The target was a BTB domain-containing protein from Poaceae.

Target sequence: MKEGKEDMKPEVFKALLRFAYTGLLPETRKDQDVTCQHLLVAADRYGMRRLKLICEEKLCECINVGSAAIVLALAEQHRCEGLKKACFDFLAAPANLRAVVATEGFQHLSRSCPSLMAEVITMSLGIS

Starting minibinder sequence: METEKERIKRERREELKIAAKIGVKLLKNGISPKKLYEMAEEAVKEYGEEISPEEFLKEVEENA

Folding the sequences together gives this model.
């Protein structure tokens, strides 16, 4: 496992460069969800507001059991209010919440972001 | 008075400048200039004629 290099992966850079040339991101699928997560981080870091908003919108569309905890953490870290709400809407379904709490991403989130855990618990008690 | 098409071109050039700054970080982390050129080539195939891979590399060098 590689140690310590926190640089952008070539595939993420290719997508960013394509966006800069075309104004478009490819259609999001399973592997593209991870690329879009990395693009969100890069867009926020480098001040690419239009790309950040597009990534937020695409991630809202692709929330699933495997990604929900990771995307929620990203939304909190990068102040993506709409994306955070979309994650909570996904988790509001009991079957989704039950599946997500079993993921490694959720277990990591519970240790790193206690305030998000309090929000998840509050939601699970019926926030509608 | 700037047209919609002219504004879009200007915004994309600004975004390419940001991409060039990121390209500098990739070079520092070991990607070769040849590989960086190849990535720009792939992106241009979808975009057409606006900015060549050579122009992109010049932006990278200016931000190095």
């Amino acid at each position: 496992m590689k140690e310590g290099k926190e640089d952008m992966k070539p595939e993420v850079f290719k997508a960013l460069l394509r966006f800069a040339y075309t104004g478009l991101l490819p259609e999001t699928r399973k592997d593209q969800d991870v690329t879009c997560q990395h693009l969100l981080v890069a867009a926020d870091r480098y001040g690419m507001r239009r790309l950040k908003l597009i990534c937020e919108e695409k991630l809202c569309e692709c929330i699933n059991v495997g990604s929900a905890a990771i995307v929620l953490a990203l939304a909190e870290q990068h102040r993506c209010e709409g994306l955070k709400k979309a994650c909570f809407d996904f988790l509001a379904a009991p079957a989704n919440l039950r599946a997500v709490v079993a993921t490694e991403g959720f277990q990591h989130l519970s240790r790193s972001c206690p305030s998000l855990m309090a929000e998840v618990i509050t939601m699970s008690l019926g926030i509608s | 008075m700037e047209t919609e098409k002219e504004r879009i071109k200007r915004e994309r050039r600004e975004e390419l400048k940001i991409a060039a700054k990121i390209g500098v970080k990739l070079l520092k982390n070991g990607i070769s200039p040849k590989k960086l050129y190849e990535m720009a080539e792939e992106a241009v195939k979808e975009y057409g004629e606006e900015i060549s891979p050579e122009e992109f590399l010049k932006e990278v060098e200016e931000n190095a």

All structures and all shifts in binding, up or down, were predicted by computation, and none was checked by measurement.

## Mutant 1

Glu15Asp raised computed binding and became the baseline. In the binder's first helix, Glu15 had lain against target Phe19, Ala20 and Met48 and formed a salt bridge with Arg50. Aspartate, one methylene shorter, gave up Phe19 but kept the rest, and binder Glu11 gained its own salt bridge to Arg50. The shorter acid may have let the two carboxylates share that arginine.

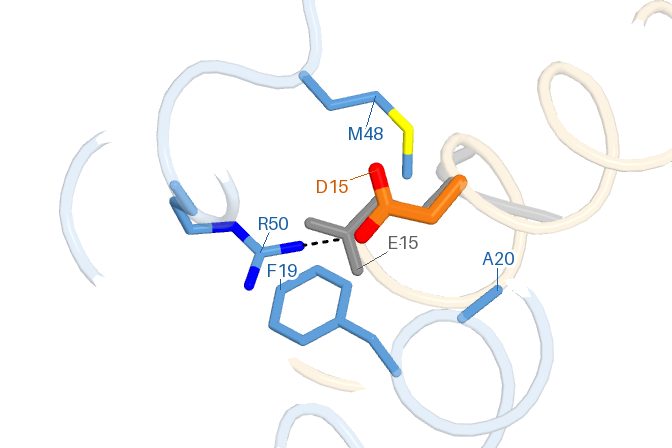
Glu15Asp beside target Phe19, Ala20, Met48 and Arg50, with the old side chain gray, the new one orange and target residues blue. These views use one predicted model apiece and draw its polar contacts as dashes; the description keeps to bonds found in a majority of the models.

## Mutant 2

Arg12Gln/Asp15Trp/Ile22Gln was predicted to weaken binding sharply and was discarded. No reliable bound arrangement emerged, leaving only the old contacts to interpret. Binder Arg12 had hydrogen-bonded to the backbone of target Thr22, Asp15 had paired with target Arg50, and Ile22 had nestled among target Met8, Phe13, Leu16 and Tyr46. Removing two charges, adding a bulky ring and putting an amide in a hydrophobic patch could each have hurt.

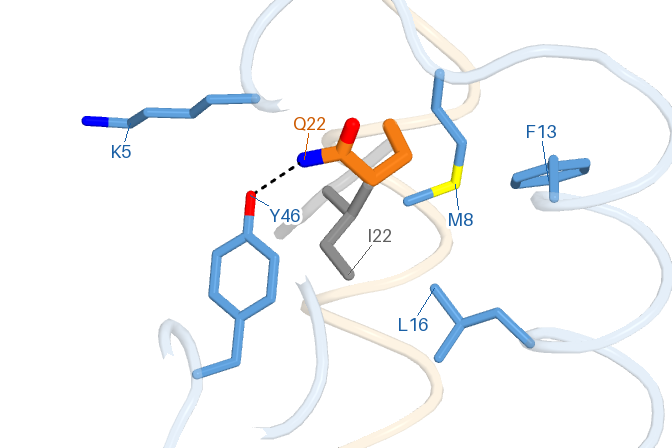
Ile22Gln with target Lys5, Met8, Phe13, Leu16 and Tyr46.

## Mutant 3

With Ile22Thr alone, computed binding fell steeply, and the baseline stayed. Again the binder could not be placed with confidence. Threonine is branched like isoleucine, but smaller and polar. The patch formed by target Met8, Phe13, Leu16 and Tyr46 probably needed the full hydrocarbon side chain and offered little to repay burying a hydroxyl.

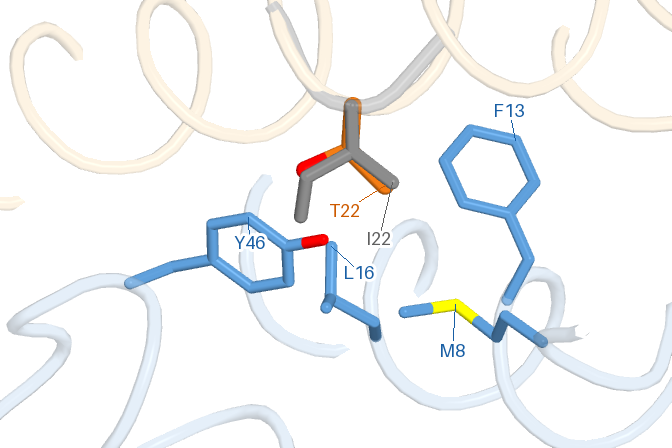
Ile22Thr with target Met8, Phe13, Leu16 and Tyr46.

## Mutant 4

Arg12Ala lowered computed binding and was not kept. Arginine had reached from the first helix to lie against target Thr22 and hydrogen-bond to its backbone. Alanine only grazed target Ala20 and Arg50. A methyl group has neither the reach nor a hydrogen-bond donor, which plausibly explained the loss.

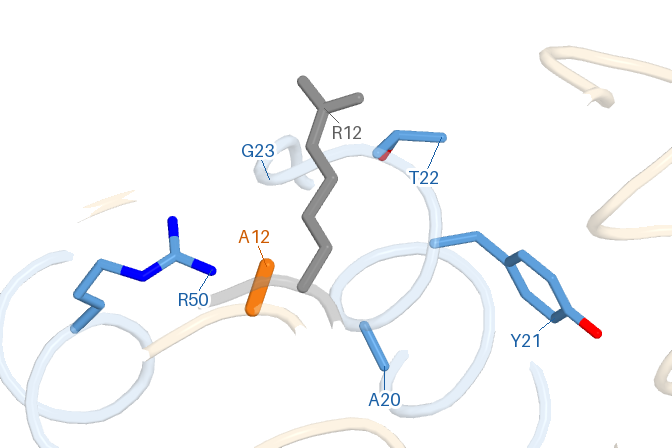
Arg12Ala with target Ala20, Tyr21, Thr22, Gly23 and Arg50.

## Mutant 5

Met39Phe/Glu41Lys, in the second helix, was predicted to strengthen binding, and both edits were carried forward. Met39 had touched target Pro10, Phe13 and Lys14, and phenylalanine retained the latter two. A rigid ring may have fitted better against Phe13 and the hydrocarbon stem of Lys14. Position 41 had no lasting target contact in either form, but its charge reversal could have mattered indirectly, so neither edit could be credited alone.

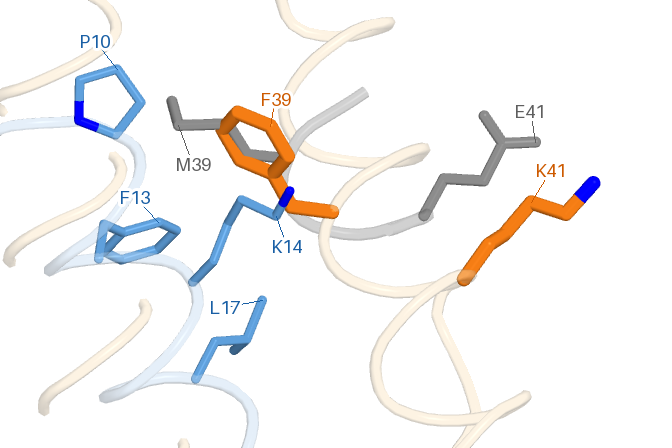
Met39Phe/Glu41Lys with target Pro10, Phe13, Lys14 and Leu17.

## Mutant 6

Computed binding went down with Glu11Lys/Glu42Gln, which was dropped. Binder Glu11 had engaged target Arg50 through packing, a salt bridge and a backbone hydrogen bond, while lysine made no stable contact. Gln42 lost the glutamate's salt bridge to target Lys14 and merely brushed Lys14 and Arg18. Binder Asp15 also lost its bridge to Arg50, and Lys25 its packing on target Tyr46. The result was consistent with these basic target residues preferring acidic partners to added positive charge.

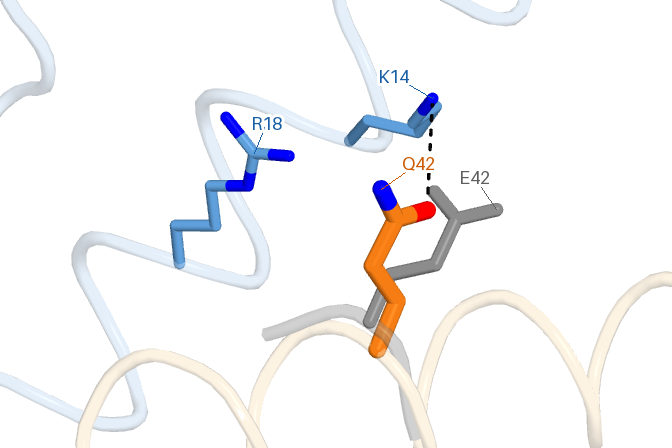
Glu42Gln with target Lys14 and Arg18.

## Mutant 7

Lys25Tyr/Val44Met/Phe56Ile caused a large drop in computed binding and was set aside. Binder Lys25 had rested on target Tyr46, loop residue Val44 on target Tyr21, and Phe56, in the third helix, on target Leu17. The mutant gave no trustworthy complex. Crowding at 25 or 44 and loss of the ring at 56 were all possible causes.

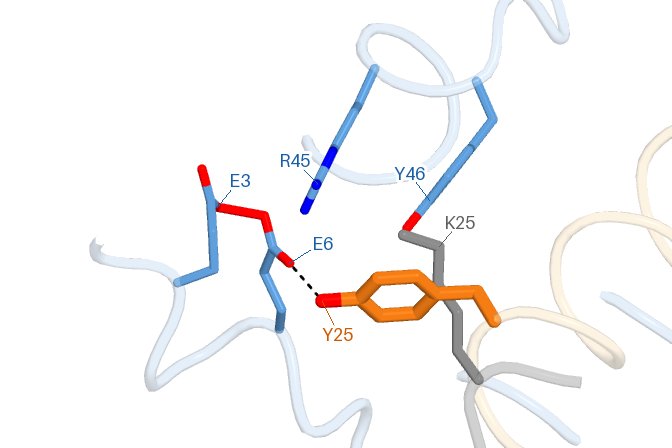
Lys25Tyr with target Glu3, Glu6, Arg45 and Tyr46.

## Mutant 8

Gly23Ala/Val44Ala/Glu50Leu sent computed binding up and became the new baseline. Binder Gly23 had hardly reached target Phe13, whereas alanine packed against it, and alanine also generally stabilizes helices. In the loop, Ala44 still touched target Tyr21, and Leu50 lightly met target Ala20 and Tyr21, where glutamate had made no persistent contact.

Elsewhere, binder Ala19 gained contact with target Phe13 and Phe39 with target Pro10, while Glu11 lost its backbone hydrogen bond to Arg50 and Lys25 its packing on Tyr46. A closer nonpolar fit seemed a likely explanation, though no edit was isolated.

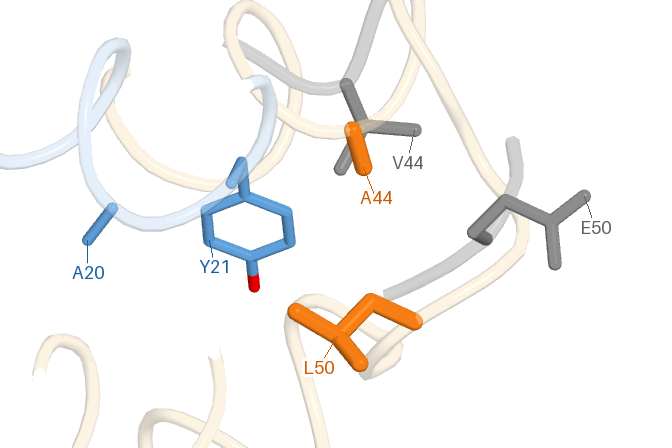
Val44Ala/Glu50Leu with target Ala20 and Tyr21.

## Mutant 9

Ala19Leu/Ala23Val was predicted to weaken binding greatly and was not retained. Both binder alanines, a helical turn apart, had pressed on target Phe13. With the larger side chains, no dependable binding position was found. One or both probably overfilled a tight space and held the helix away from the target.

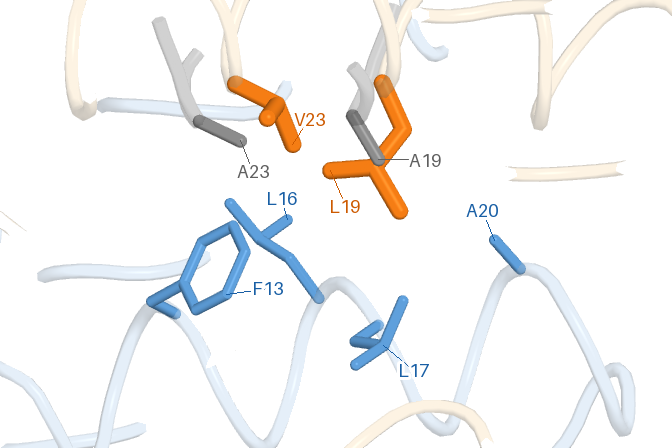
Ala19Leu/Ala23Val with target Phe13, Leu16, Leu17 and Ala20.

## Mutant 10

Asp15Ser reduced computed binding, so aspartate stayed. In this baseline, Asp15 had touched target Ala20 and Met48, although its earlier salt bridge was no longer seen. Serine reached only Ala20, and binder Ala19 lost contact with target Phe13. Since glutamate had also done less well, aspartate may have offered the best balance of size and negative charge near target Arg50.

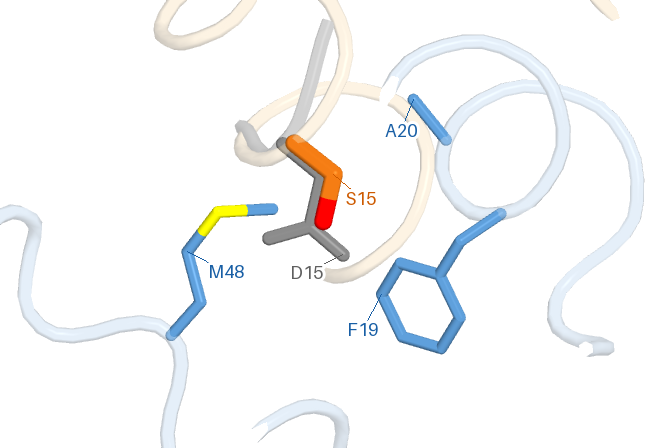
Asp15Ser with target Phe19, Ala20 and Met48.

## Mutant 11

Computed binding dropped far below the baseline with Leu16Arg/Ile22Val/Asn29Arg, which was discarded. Binder Arg16 still lay on target Ala20 and Tyr21, but brought a charge to a largely nonpolar surface. Val22 kept target Met8, Phe13 and Tyr46 and lost Leu16. Arg29 gained a salt bridge to target Asp7, and binder Glu42 and Ile51 gained some packing.

However, binder Ala19 lost target Phe13, Leu26 lost Met8, and Ile51 lost its backbone hydrogen bond to Tyr21. The new salt bridge apparently could not offset a loosened hydrophobic center, though the blame could not be assigned to one edit.

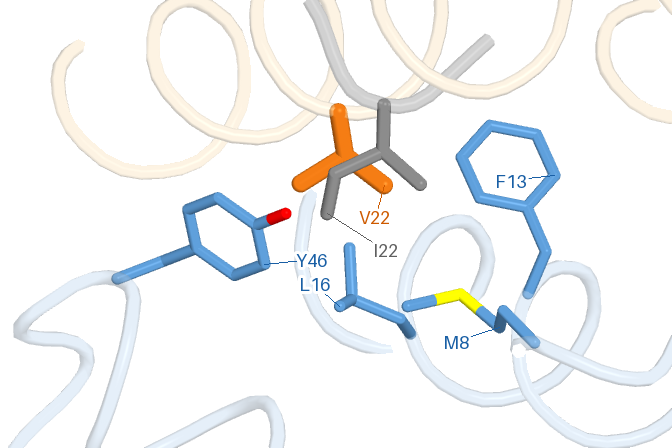
Ile22Val with target Met8, Phe13, Leu16 and Tyr46.

## Mutant 12

Leu16Val/Ile51Pro increased computed binding, and both edits entered the baseline. Binder Val16 touched target Ala20 and Tyr21 as leucine had, and Pro51 preserved the loop's backbone hydrogen bond to Tyr21. Binder Ala19 lost contact with target Phe13, so the contacts did not explain the gain. Proline might have stiffened the loop in a useful shape, or valine might have fitted more compactly.

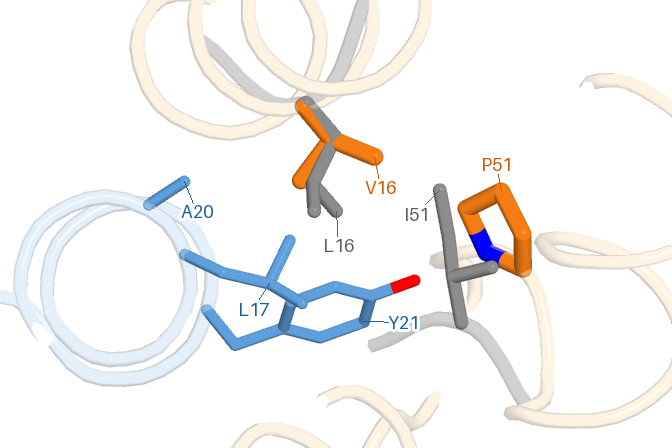
Leu16Val/Ile51Pro with target Leu17, Ala20 and Tyr21.

## Mutant 13

Glu11Leu/Arg12His/Lys58Glu left computed binding about level and was not adopted. Binder Leu11 replaced the salt bridge to target Arg50 with packing. His12 stayed against target Thr22 but hydrogen-bonded to the backbone of Ala20 instead. Position 58, in the third helix, remained off the interface, and binder Lys25 gained a hydrogen bond to target Tyr46. The edits could have been individually neutral or have offset one another.

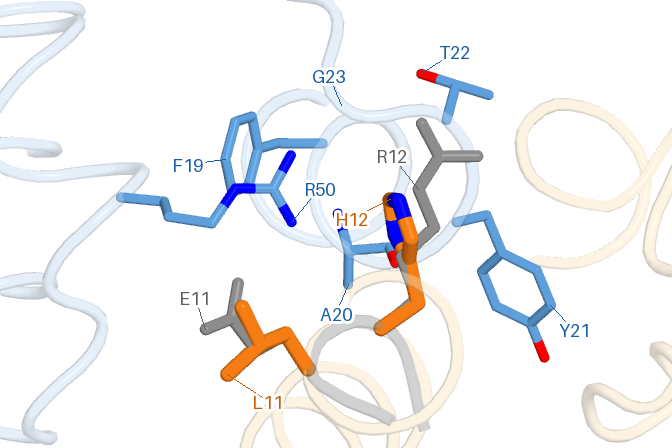
Arg12His/Glu11Leu with target Phe19, Ala20, Tyr21, Thr22, Gly23 and Arg50.

## Mutant 14

On its own, Arg12His was predicted to weaken binding, and arginine was retained. Histidine touched target Thr22, this time hydrogen-bonding to the backbone of Tyr21. Binder Ala43 lost contact with target Arg18, while binder Ala19, Lys25 and Glu46 gained contacts with target Phe13, Tyr46 and Arg18, respectively. More contacts thus did not mean a better prediction. As with alanine, arginine's reach to the Thr22 backbone may have been missed, a cost the accompanying edits in mutant 13 perhaps masked.

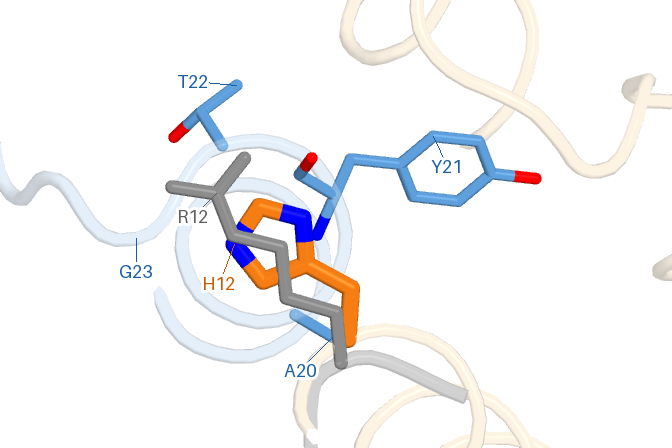
Arg12His with target Ala20, Tyr21, Thr22 and Gly23.

## Mutant 15

Glu11Leu/Val24Ala/Ile31Met made little difference to computed binding, and the baseline stood. Binder Leu11 again leaned on target Arg50, position 24 made no sustained target contact, and Met31 touched target Pro10 as isoleucine had. Binder Ala43 lost target Arg18. The loop position facing Pro10 appeared to accept either nonpolar side chain.

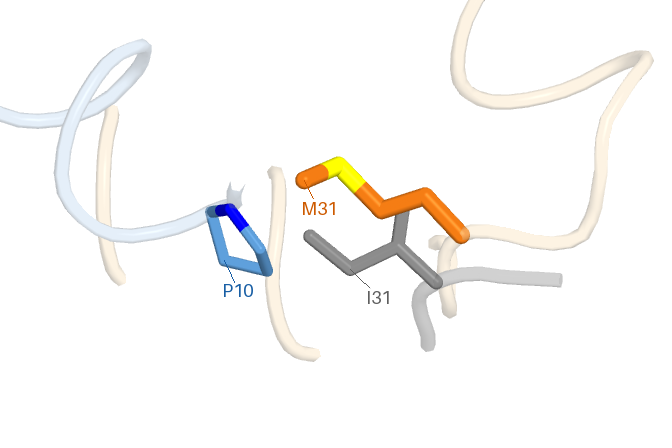
Ile31Met with target Pro10.

## Mutant 16

Computed binding also held steady with Glu11Leu/Val24Ala, which was not kept. The changes matched mutant 15: binder Leu11 packed on target Arg50, Ala24 stayed clear of the target, and Ala43 lost target Arg18. Omitting Ile31Met therefore had no evident effect.

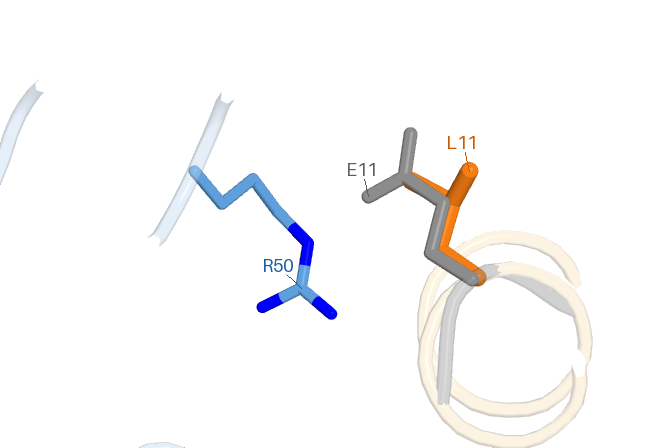
Glu11Leu with target Arg50.

## Mutant 17

Glu11Leu alone left computed binding essentially unchanged, so glutamate remained. Leucine's packing on target Arg50 apparently made up for the lost salt bridge. This suggested that the decline in mutant 6 came from the added positive charge, from Glu42Gln or from both, more than from removing the acid at binder position 11.

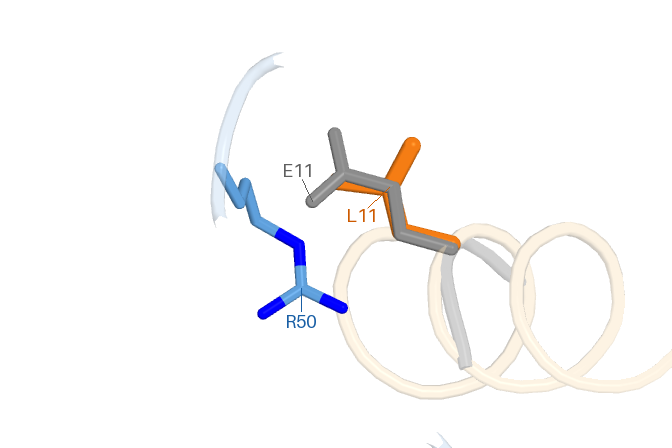
Glu11Leu beside target Arg50.

## The resulting design

Mutant 12 was the best overall, with a confidently modelled interface and predicted binding far stronger than at the start. It carried Glu15Asp/Leu16Val/Gly23Ala/Met39Phe/Glu41Lys/Val44Ala/Glu50Leu/Ile51Pro.

Final sequence: METEKERIKRERREDVKIAAKIAVKLLKNGISPKKLYEFAKEAAKEYGELPSPEEFLKEVEENA

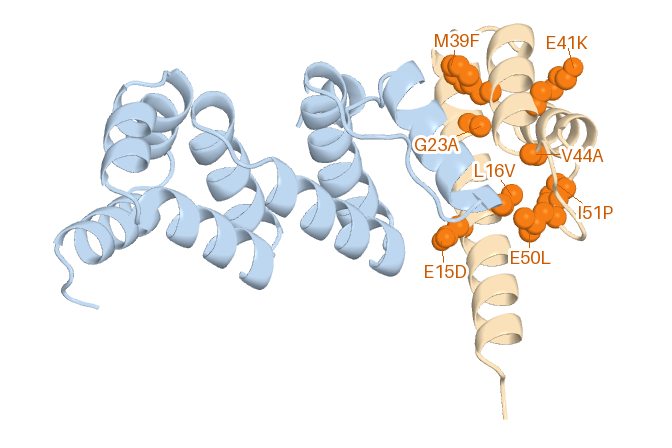
The final complex, with the target pale blue, the binder pale orange and side chains that differ from the start as orange spheres.

## What the target wanted

The predictions favored close nonpolar packing around target Phe13, supplied by binder Ile22, Ala23, Leu26, Leu36 and Phe39. Isoleucine at 22 had the clearest support, and keeping 19 and 23 as small as alanine looked safest. Binder Phe56 covered target Leu17. Around target Tyr21, the favored design placed nonpolar Val16, Ala43, Ala44, Leu50 and Pro51, plus Tyr47, with a backbone hydrogen bond from position 51. Much of this support came from combined edits or from contacts alone.

Among polar contacts, the predictions favored binder Arg12 reaching the target Thr22 backbone, Asp15 beside target Ala20 and Met48, and, less certainly, Glu42 facing target Lys14 and Arg18. Position 11 accepted glutamate or leucine against target Arg50. They argued against a smaller or polar residue at 22 and a shorter one at 12, and, from combined edits only, against added bulk at 19 and 23 and positive charge at 11 or 16.